The target is a gamma-glutamylcyclotransferase AIG2-like domain-containing protein.

Target sequence: MLSLFVYGTLGPNRPNAHILENMGGTWATAYVHSELHAKGWGAALGFPGILLNENASTVQGFVFFSENLAQHWTMLDEFEGEGYVRSPVQATLIETGECINTWIYSLK

Starting nanobody, numbered sequentially along the chain: QWQLVESGGGLVQAGGSLRLSCTASGFEFRRIILGWYRQTAGNEREWVALISYKGYTIYADSVKGRFTISRDNAKNTVYLQMNSLKPEDTAVYYCTALPSLFSYDDSDRYWGQGTPVTVSS

In silico complex, binder last:
Amino acid sequence: MLSLFVYGTLGPNRPNAHILENMGGTWATAYVHSELHAKGWGAALGFPGILLNENASTVQGFVFFSENLAQHWTMLDEFEGEGYVRSPVQATLIETGECINTWIYSLK
Amino acid sequence: QWQLVESGGGLVQAGGSLRLSCTASGFEFRRIILGWYRQTAGNEREWVALISYKGYTIYADSVKGRFTISRDNAKNTVYLQMNSLKPEDTAVYYCTALPSLFSYDDSDRYWGQGTPVTVSS
């Protein structure tokens, strides 16, 4: 089953959650090893986001599972922004401890 | 500093049209995602439309076919053309700017102050 790790506006109960939820799917809480660059954004601040680093501490977020992600990757990639890339990542599901291979939009 | 300024709201009869505008200043406009949300009293803000930096558009089901989002990068302006308006479209409409749909700090999301739209029956 395809999945996507999210932090920020696409997670459940967040302002943009319905964009993913309209595809049909389920959420699980999870974490990834990464650096979070979340100090705001703009001309002086650059872009916020996650930078993958297996040696960094964890960032908590959510994994969205959906059979329909394959049909929507083009739309999602269009909304990732210029400085971001879809990357493979290992996430750990918090409720079960299961490690899964999933996707994330991370800083280049 | 970032500013988003909406305009174009007002009172309109059902079946009518309005065009909302939002002018942005600050960050390089052509590289950002822009959108419109709306809010009725006692409810959370509801997504209406988003437009990517490349011009790809997505809409809430409730407005598809009636509303069109567009951007003019030369004027640093995003528009919402609202046609076939219904009383249910009555709300305060907010412009927003995002670096990515997947940004990791909602406190860094920029909002305008809102423009009220009233659709009378």

All structures and binding effects described here are computed predictions, not measurements.

The first round tries Arg31→Tyr + Leu101→Asp on the binder. Arg31, in CDR1, forms a salt bridge with target Glu82. Leu101, in CDR3, rests against target Leu10, Ile19 and Phe79, sharing a backbone hydrogen bond with the last. Does the variant retain less predicted affinity than the starting design?

Yes, far less, so the starting design remains the current lead. No reliable bound arrangement emerges. Losing a salt bridge and placing a charge among hydrophobic side chains could both be costly, but their effects cannot be separated.

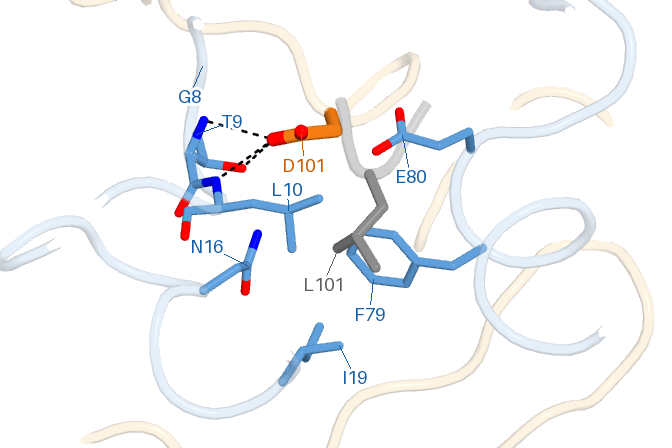
Leu101→Asp, with the old side chain in gray, the new one in orange and target residues, including Leu10, Ile19 and Phe79, in blue. Dashes in these pictures mark polar contacts in a single prediction; the description keeps to bonds found in a majority of the models.

Arg109→Gln changes a CDR3 residue that only grazes target Thr9, Pro15, Asn16 and Trp41. Is this variant expected to outperform the current lead at binding?

Yes, and it becomes the new lead. Gln109 hydrogen-bonds to target Asn16, suggesting that a shorter, neutral amide suits this spot better than arginine. Elsewhere, binder Gly26 gains a backbone hydrogen bond with target Ala43, while binder Trp2 leaves target Trp41.

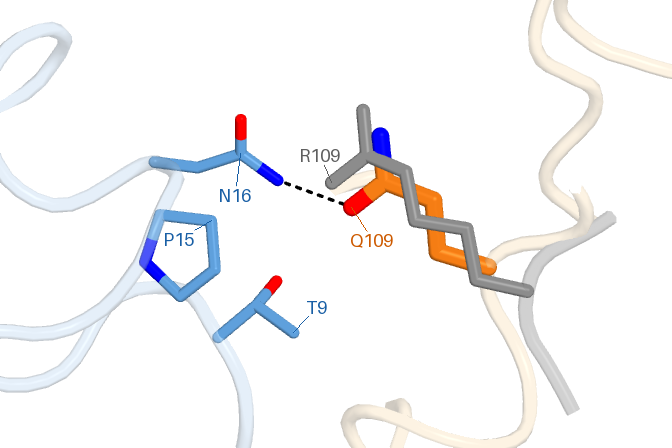
Arg109→Gln beside target Thr9, Pro15 and Asn16.

In CDR2, Tyr53→Trp enlarges a ring that lies against target Gly81 and Glu82. Which word fits the modelled binding, stronger or weaker?

Neither; it is about equal, and Tyr53 stays. Tryptophan covers the same target residues, so its extra surface apparently finds nothing more to hold.

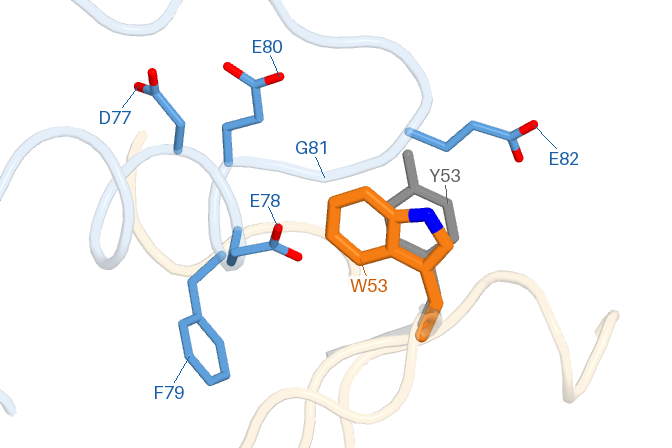
Tyr53→Trp alongside the target stretch from Asp77 to Glu82.

Gly26→Asn adds a side chain where the CDR1 backbone hydrogen-bonds to target Ala43. Is the mutation harmful or helpful?

Neither, according to the prediction, and the lead is unchanged. Asn26 loses that bond and merely brushes target Gly42, while binder Trp2 returns to target Trp41. The changes may offset each other, or the bond may be worth little.

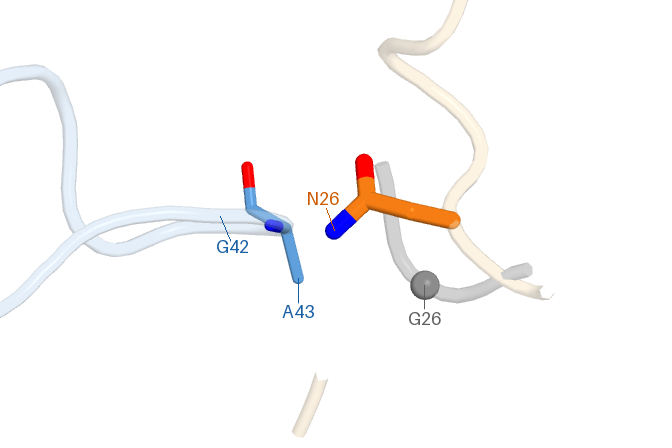
Gly26→Asn near target Gly42 and Ala43.

The next round combines Gly26→Met + Leu50→Met. Gly26 has its backbone bond to target Ala43, and Leu50, in CDR2, leans on target Phe79. Does this variant hold less computed affinity than the current lead?

No, it holds about the same, and neither mutation is kept. Met26 only skims target Trp41, while Met50 still meets target Phe79. Binder Trp2 gains a hydrogen bond to the backbone of target Trp41 as binder Tyr110 loses its own. Methionine plausibly does leucine's hydrophobic job, though the pairing could hide opposing effects.

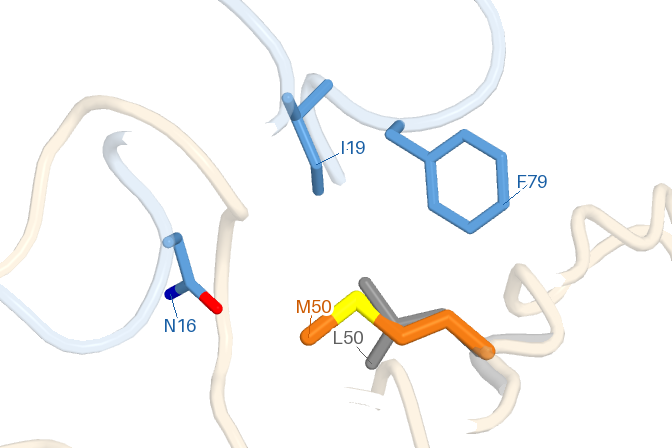
Leu50→Met with target Asn16, Ile19 and Phe79.

Ser103→Trp puts a large ring on a CDR3 position that scarcely reaches target Tyr7. Does the variant beat the current lead in predicted binding?

No, they perform alike, so Ser103 remains. Trp103 nestles against target Phe5, Val6, Tyr7, Ile50, Ile104 and Tyr105, and hydrogen-bonds to the Tyr105 backbone. However, the backbone bonds from binder Gly26 and Leu101 to target Ala43 and Phe79 disappear. Accommodating the ring may cost as much as its contacts provide.

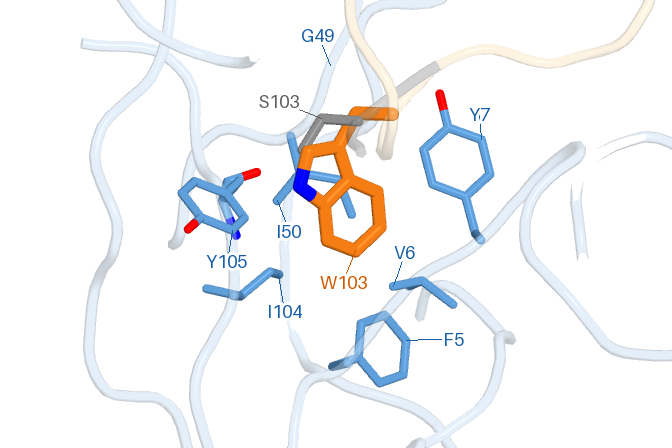
Ser103→Trp among target Phe5, Val6, Tyr7, Ile50, Ile104 and Tyr105.

Ile33→Asp + Tyr53→Arg introduces opposite charges. Ile33, in CDR1, touches target Phe79, and Tyr53 lies along target Gly81 and Glu82. Is the expected binding stronger or weaker?

Stronger, and both mutations join Gln109 in the lead. Arg53 forms a salt bridge with target Glu80. Asp33 still touches Phe79 but sits near that same glutamate, normally an unfavorable pairing, which the arginine may ease. Binder Phe102 also reaches target Tyr84, and the backbone of binder Tyr104 bonds to target Arg14. The salt bridge is an appealing explanation, but this round cannot credit either mutation alone.

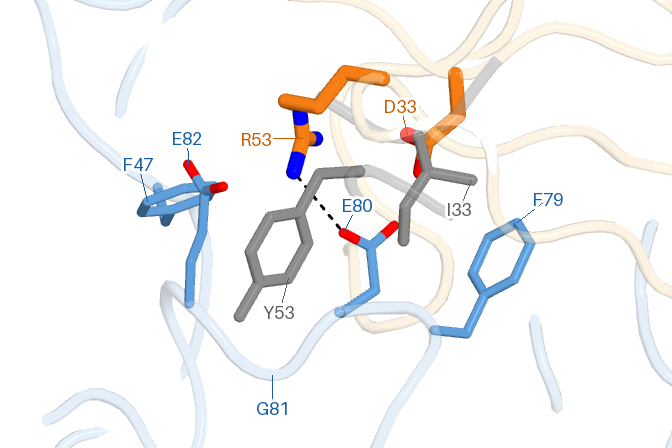
Ile33→Asp + Tyr53→Arg with target Phe47, Phe79, Glu80, Gly81 and Glu82.

Asp33→Tyr removes the binder's negative charge from beside target Phe79 and Glu80. Does that help or harm predicted binding?

It harms it, apparently, and Asp33 stays. Tyr33 contacts Phe79 and hydrogen-bonds to its backbone, but the binder shifts, separating its Trp2 and Ile58 from target Trp41 and Met75. The local gain may come at the expense of the wider fit.

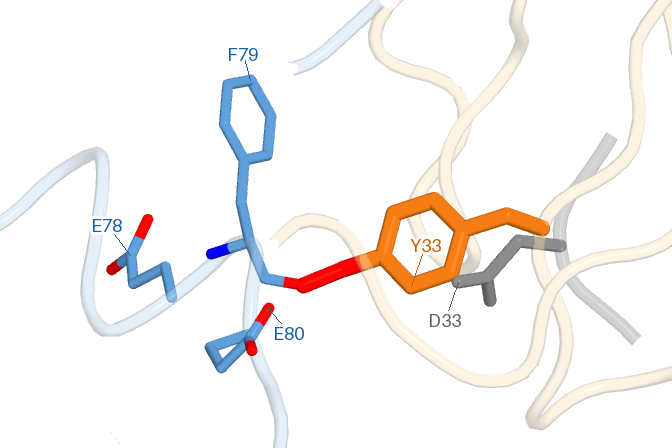
Asp33→Tyr next to target Glu78, Phe79 and Glu80.

Asp33→Trp places a still larger ring where the aspartate adjoins target Phe79 and Glu80. Does the variant keep less modelled affinity than the current lead?

Yes, much less, and it is set aside. Trp33 reaches target Asn16 as well as Phe79, but binder Trp47, Ile58 and Phe102 lose touch with target Ile19, Met75 and Tyr84, respectively. Bulk here probably pries other parts of the interface apart.

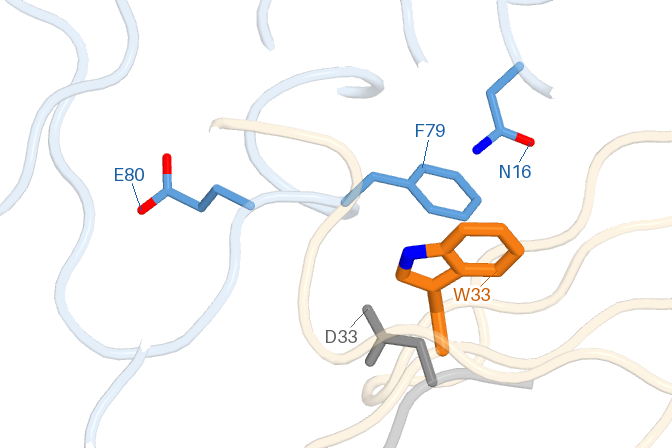
Asp33→Trp with target Asn16, Phe79 and Glu80.

At the base of CDR3, Ala97→Tyr replaces a small residue in marginal contact with target Trp41. Should this variant outperform the current lead?

No, it is predicted to underperform badly, and Ala97 is retained. Tyr97 finds no lasting partner on the target. The binder moves, losing the hydrogen bond from its Tyr37 to target Asn16 and the contacts of its Trp47 and Pro99 with target Ile19 and Trp41. A small residue may be needed to seat the loop.

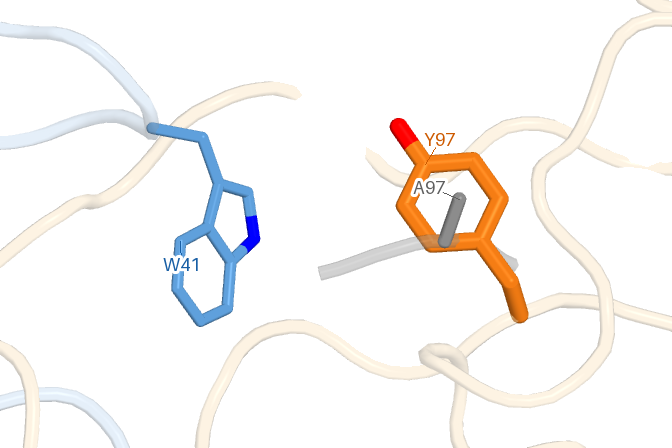
Ala97→Tyr and target Trp41.

Phe102→Ala removes a CDR3 ring that sits among target Leu10, Glu80, Tyr84 and Tyr105. Stronger or weaker: which describes the computed binding?

Weaker, so the lead keeps Phe102. Of those partners, alanine reaches only Tyr105. A methyl group presumably leaves much of this largely hydrophobic, aromatic site unfilled.

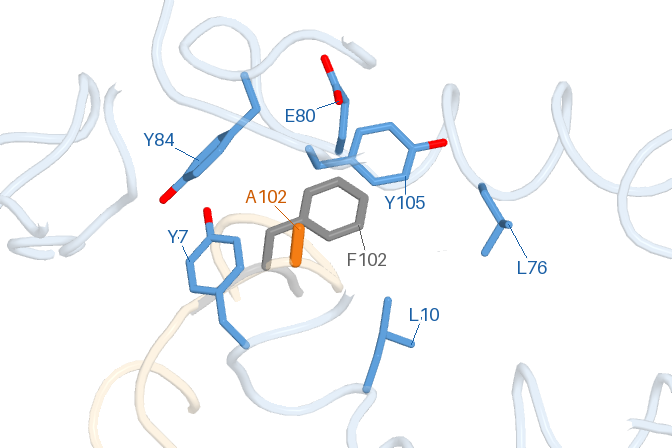
Phe102→Ala amid target Leu10, Glu80, Tyr84 and Tyr105.

Asp33→Val swaps the acid beside target Phe79 and Glu80 for a compact hydrophobic residue. Is this mutation harmful or helpful?

Harmful, by the prediction, and it is dropped. Val33 keeps the Phe79 contact, yet binder Phe102 parts from target Tyr84 and binder Tyr104 loses its backbone bond to target Arg14. Since valine is small, bulk cannot be the whole story at this position. Aspartate may help orient binder Arg53, although its target contacts alone do not explain the preference.

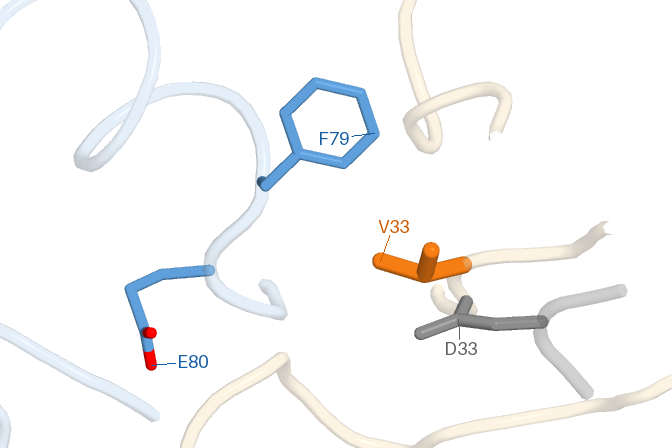
Asp33→Val beside target Phe79 and Glu80.

Leu98→Asp puts a charge on a CDR3 position that only lightly meets target Asn16 and Trp41. Is the variant expected to retain less affinity than the current lead?

Yes, far less, and Leu98 stays. Asp98 is just as peripheral, brushing target Thr9, Asn16 and Trp41, while binder Trp2, Asp33 and Trp47 come away from target Trp41, Phe79 and Ile19. Its own contacts do not account for so large a loss; leucine may support the loop from within.

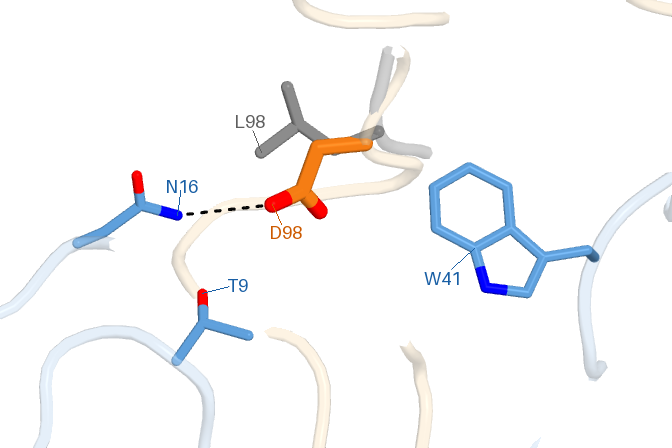
Leu98→Asp near target Thr9, Asn16 and Trp41.

Leu101→Ile moves the branch point of a CDR3 side chain. In the current lead, Leu101 contacts target Leu10, Asn16, Ile19 and Phe79, and its backbone hydrogen-bonds to target Thr9 and Glu80. Does the variant outperform the lead in modelled binding?

Yes, and Ile101 is carried forward. It preserves those backbone bonds and rests against Phe79 and Glu80, while binder Lys54 gains contact with target Glu82. Isoleucine has fewer partners, so the contacts do not readily explain the gain. Branching nearer the backbone might steady the loop.

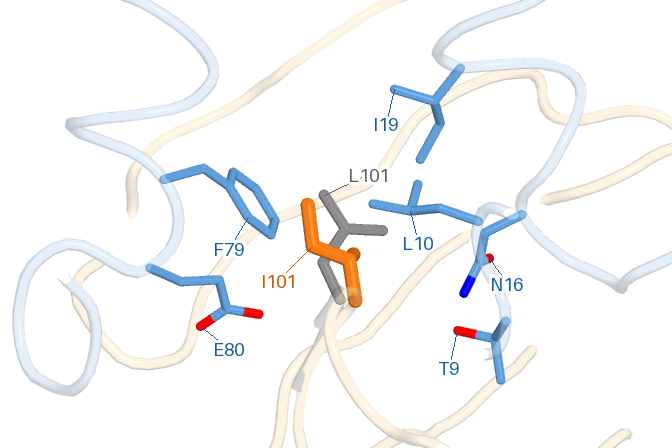
Leu101→Ile with target Thr9, Leu10, Asn16, Ile19, Phe79 and Glu80.

Leu50→Ile makes the same exchange in CDR2, where the leucine now touches target Ile19 and Phe79. Does predicted binding come out stronger or weaker?

Weaker, and Leu50 is kept. Ile50 makes no consistent target contact, and the binder's framework residues Tyr37 and Trp47 let go of target Asn16 and Ile19. Methionine kept the Phe79 contact in an earlier round, so this position may need reach without a branch next to the backbone.

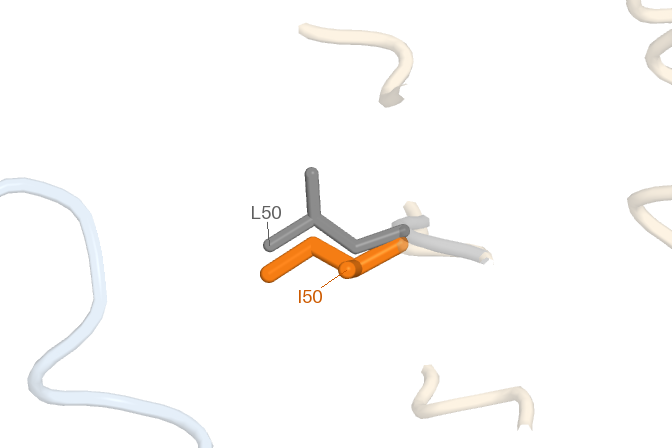
Leu50→Ile, with the old binder superimposed on the new pose and no target residue near enough to draw.

Asp106→Tyr replaces a CDR3 acid that lies against target Arg14 and Pro15 and forms a salt bridge with the arginine. Is the change helpful or harmful?

Very harmful, the prediction suggests, so Asp106 remains. Tyr106 touches target Thr9 and Arg14 but cannot pair charges. Hydrogen bonds from binder Ser100, Ile101 and Ser103 to target Tyr84, Glu80 and Thr9 are also lost, which suggests that the salt bridge anchors much of the loop.

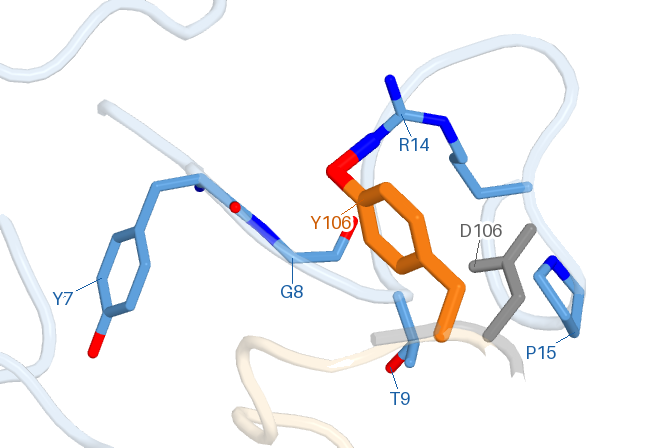
Asp106→Tyr beside target Thr9, Arg14 and Pro15.

The best design overall carries Ile33→Asp + Tyr53→Arg + Leu101→Ile + Arg109→Gln. It is predicted to bind far better than the starting nanobody, and its interface is modelled with confidence.

Final sequence: QWQLVESGGGLVQAGGSLRLSCTASGFEFRRIDLGWYRQTAGNEREWVALISRKGYTIYADSVKGRFTISRDNAKNTVYLQMNSLKPEDTAVYYCTALPSIFSYDDSDQYWGQGTPVTVSS

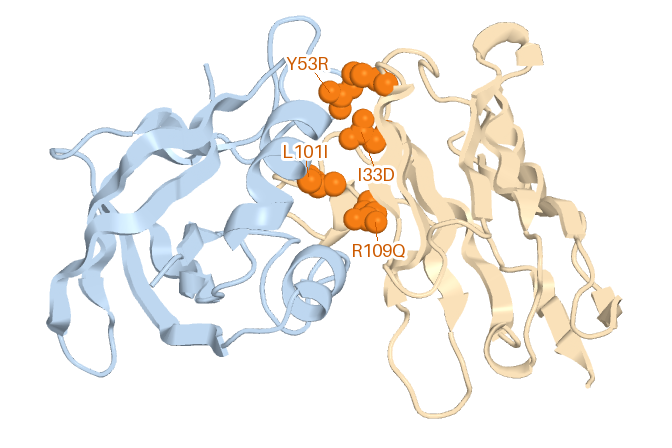
The whole final complex, with the target in pale blue, the binder in pale orange and side chains that differ from the start as orange spheres.

Against this target, the predictions favor a CDR3 that combines hydrophobic packing with polar anchors. That means isoleucine at binder position 101 against target Phe79, an aromatic ring at 102 among target Leu10, Tyr84 and Tyr105, an acid at 106 for target Arg14, and an amide at 109 for target Asn16. Near target Glu80, they favor binder Arg53 together with Asp33. Binder Trp47, Leu50 and Ile58 cover the hydrophobic patch around target Ile19 and Phe79, while binder Phe27, Ile32, Pro99 and Tyr110 gather around target Trp41.

On the binder, the predictions discourage aromatic residues or valine in place of Asp33, isoleucine at 50, a large ring at 97, an acid at 98 and possibly at 101, and giving up the ring at 102 or the charge at 106. Larger side chains at 26, or tryptophan at 53 or 103, bring no expected benefit: added contact seems useful only when the rest of the interface stays well seated.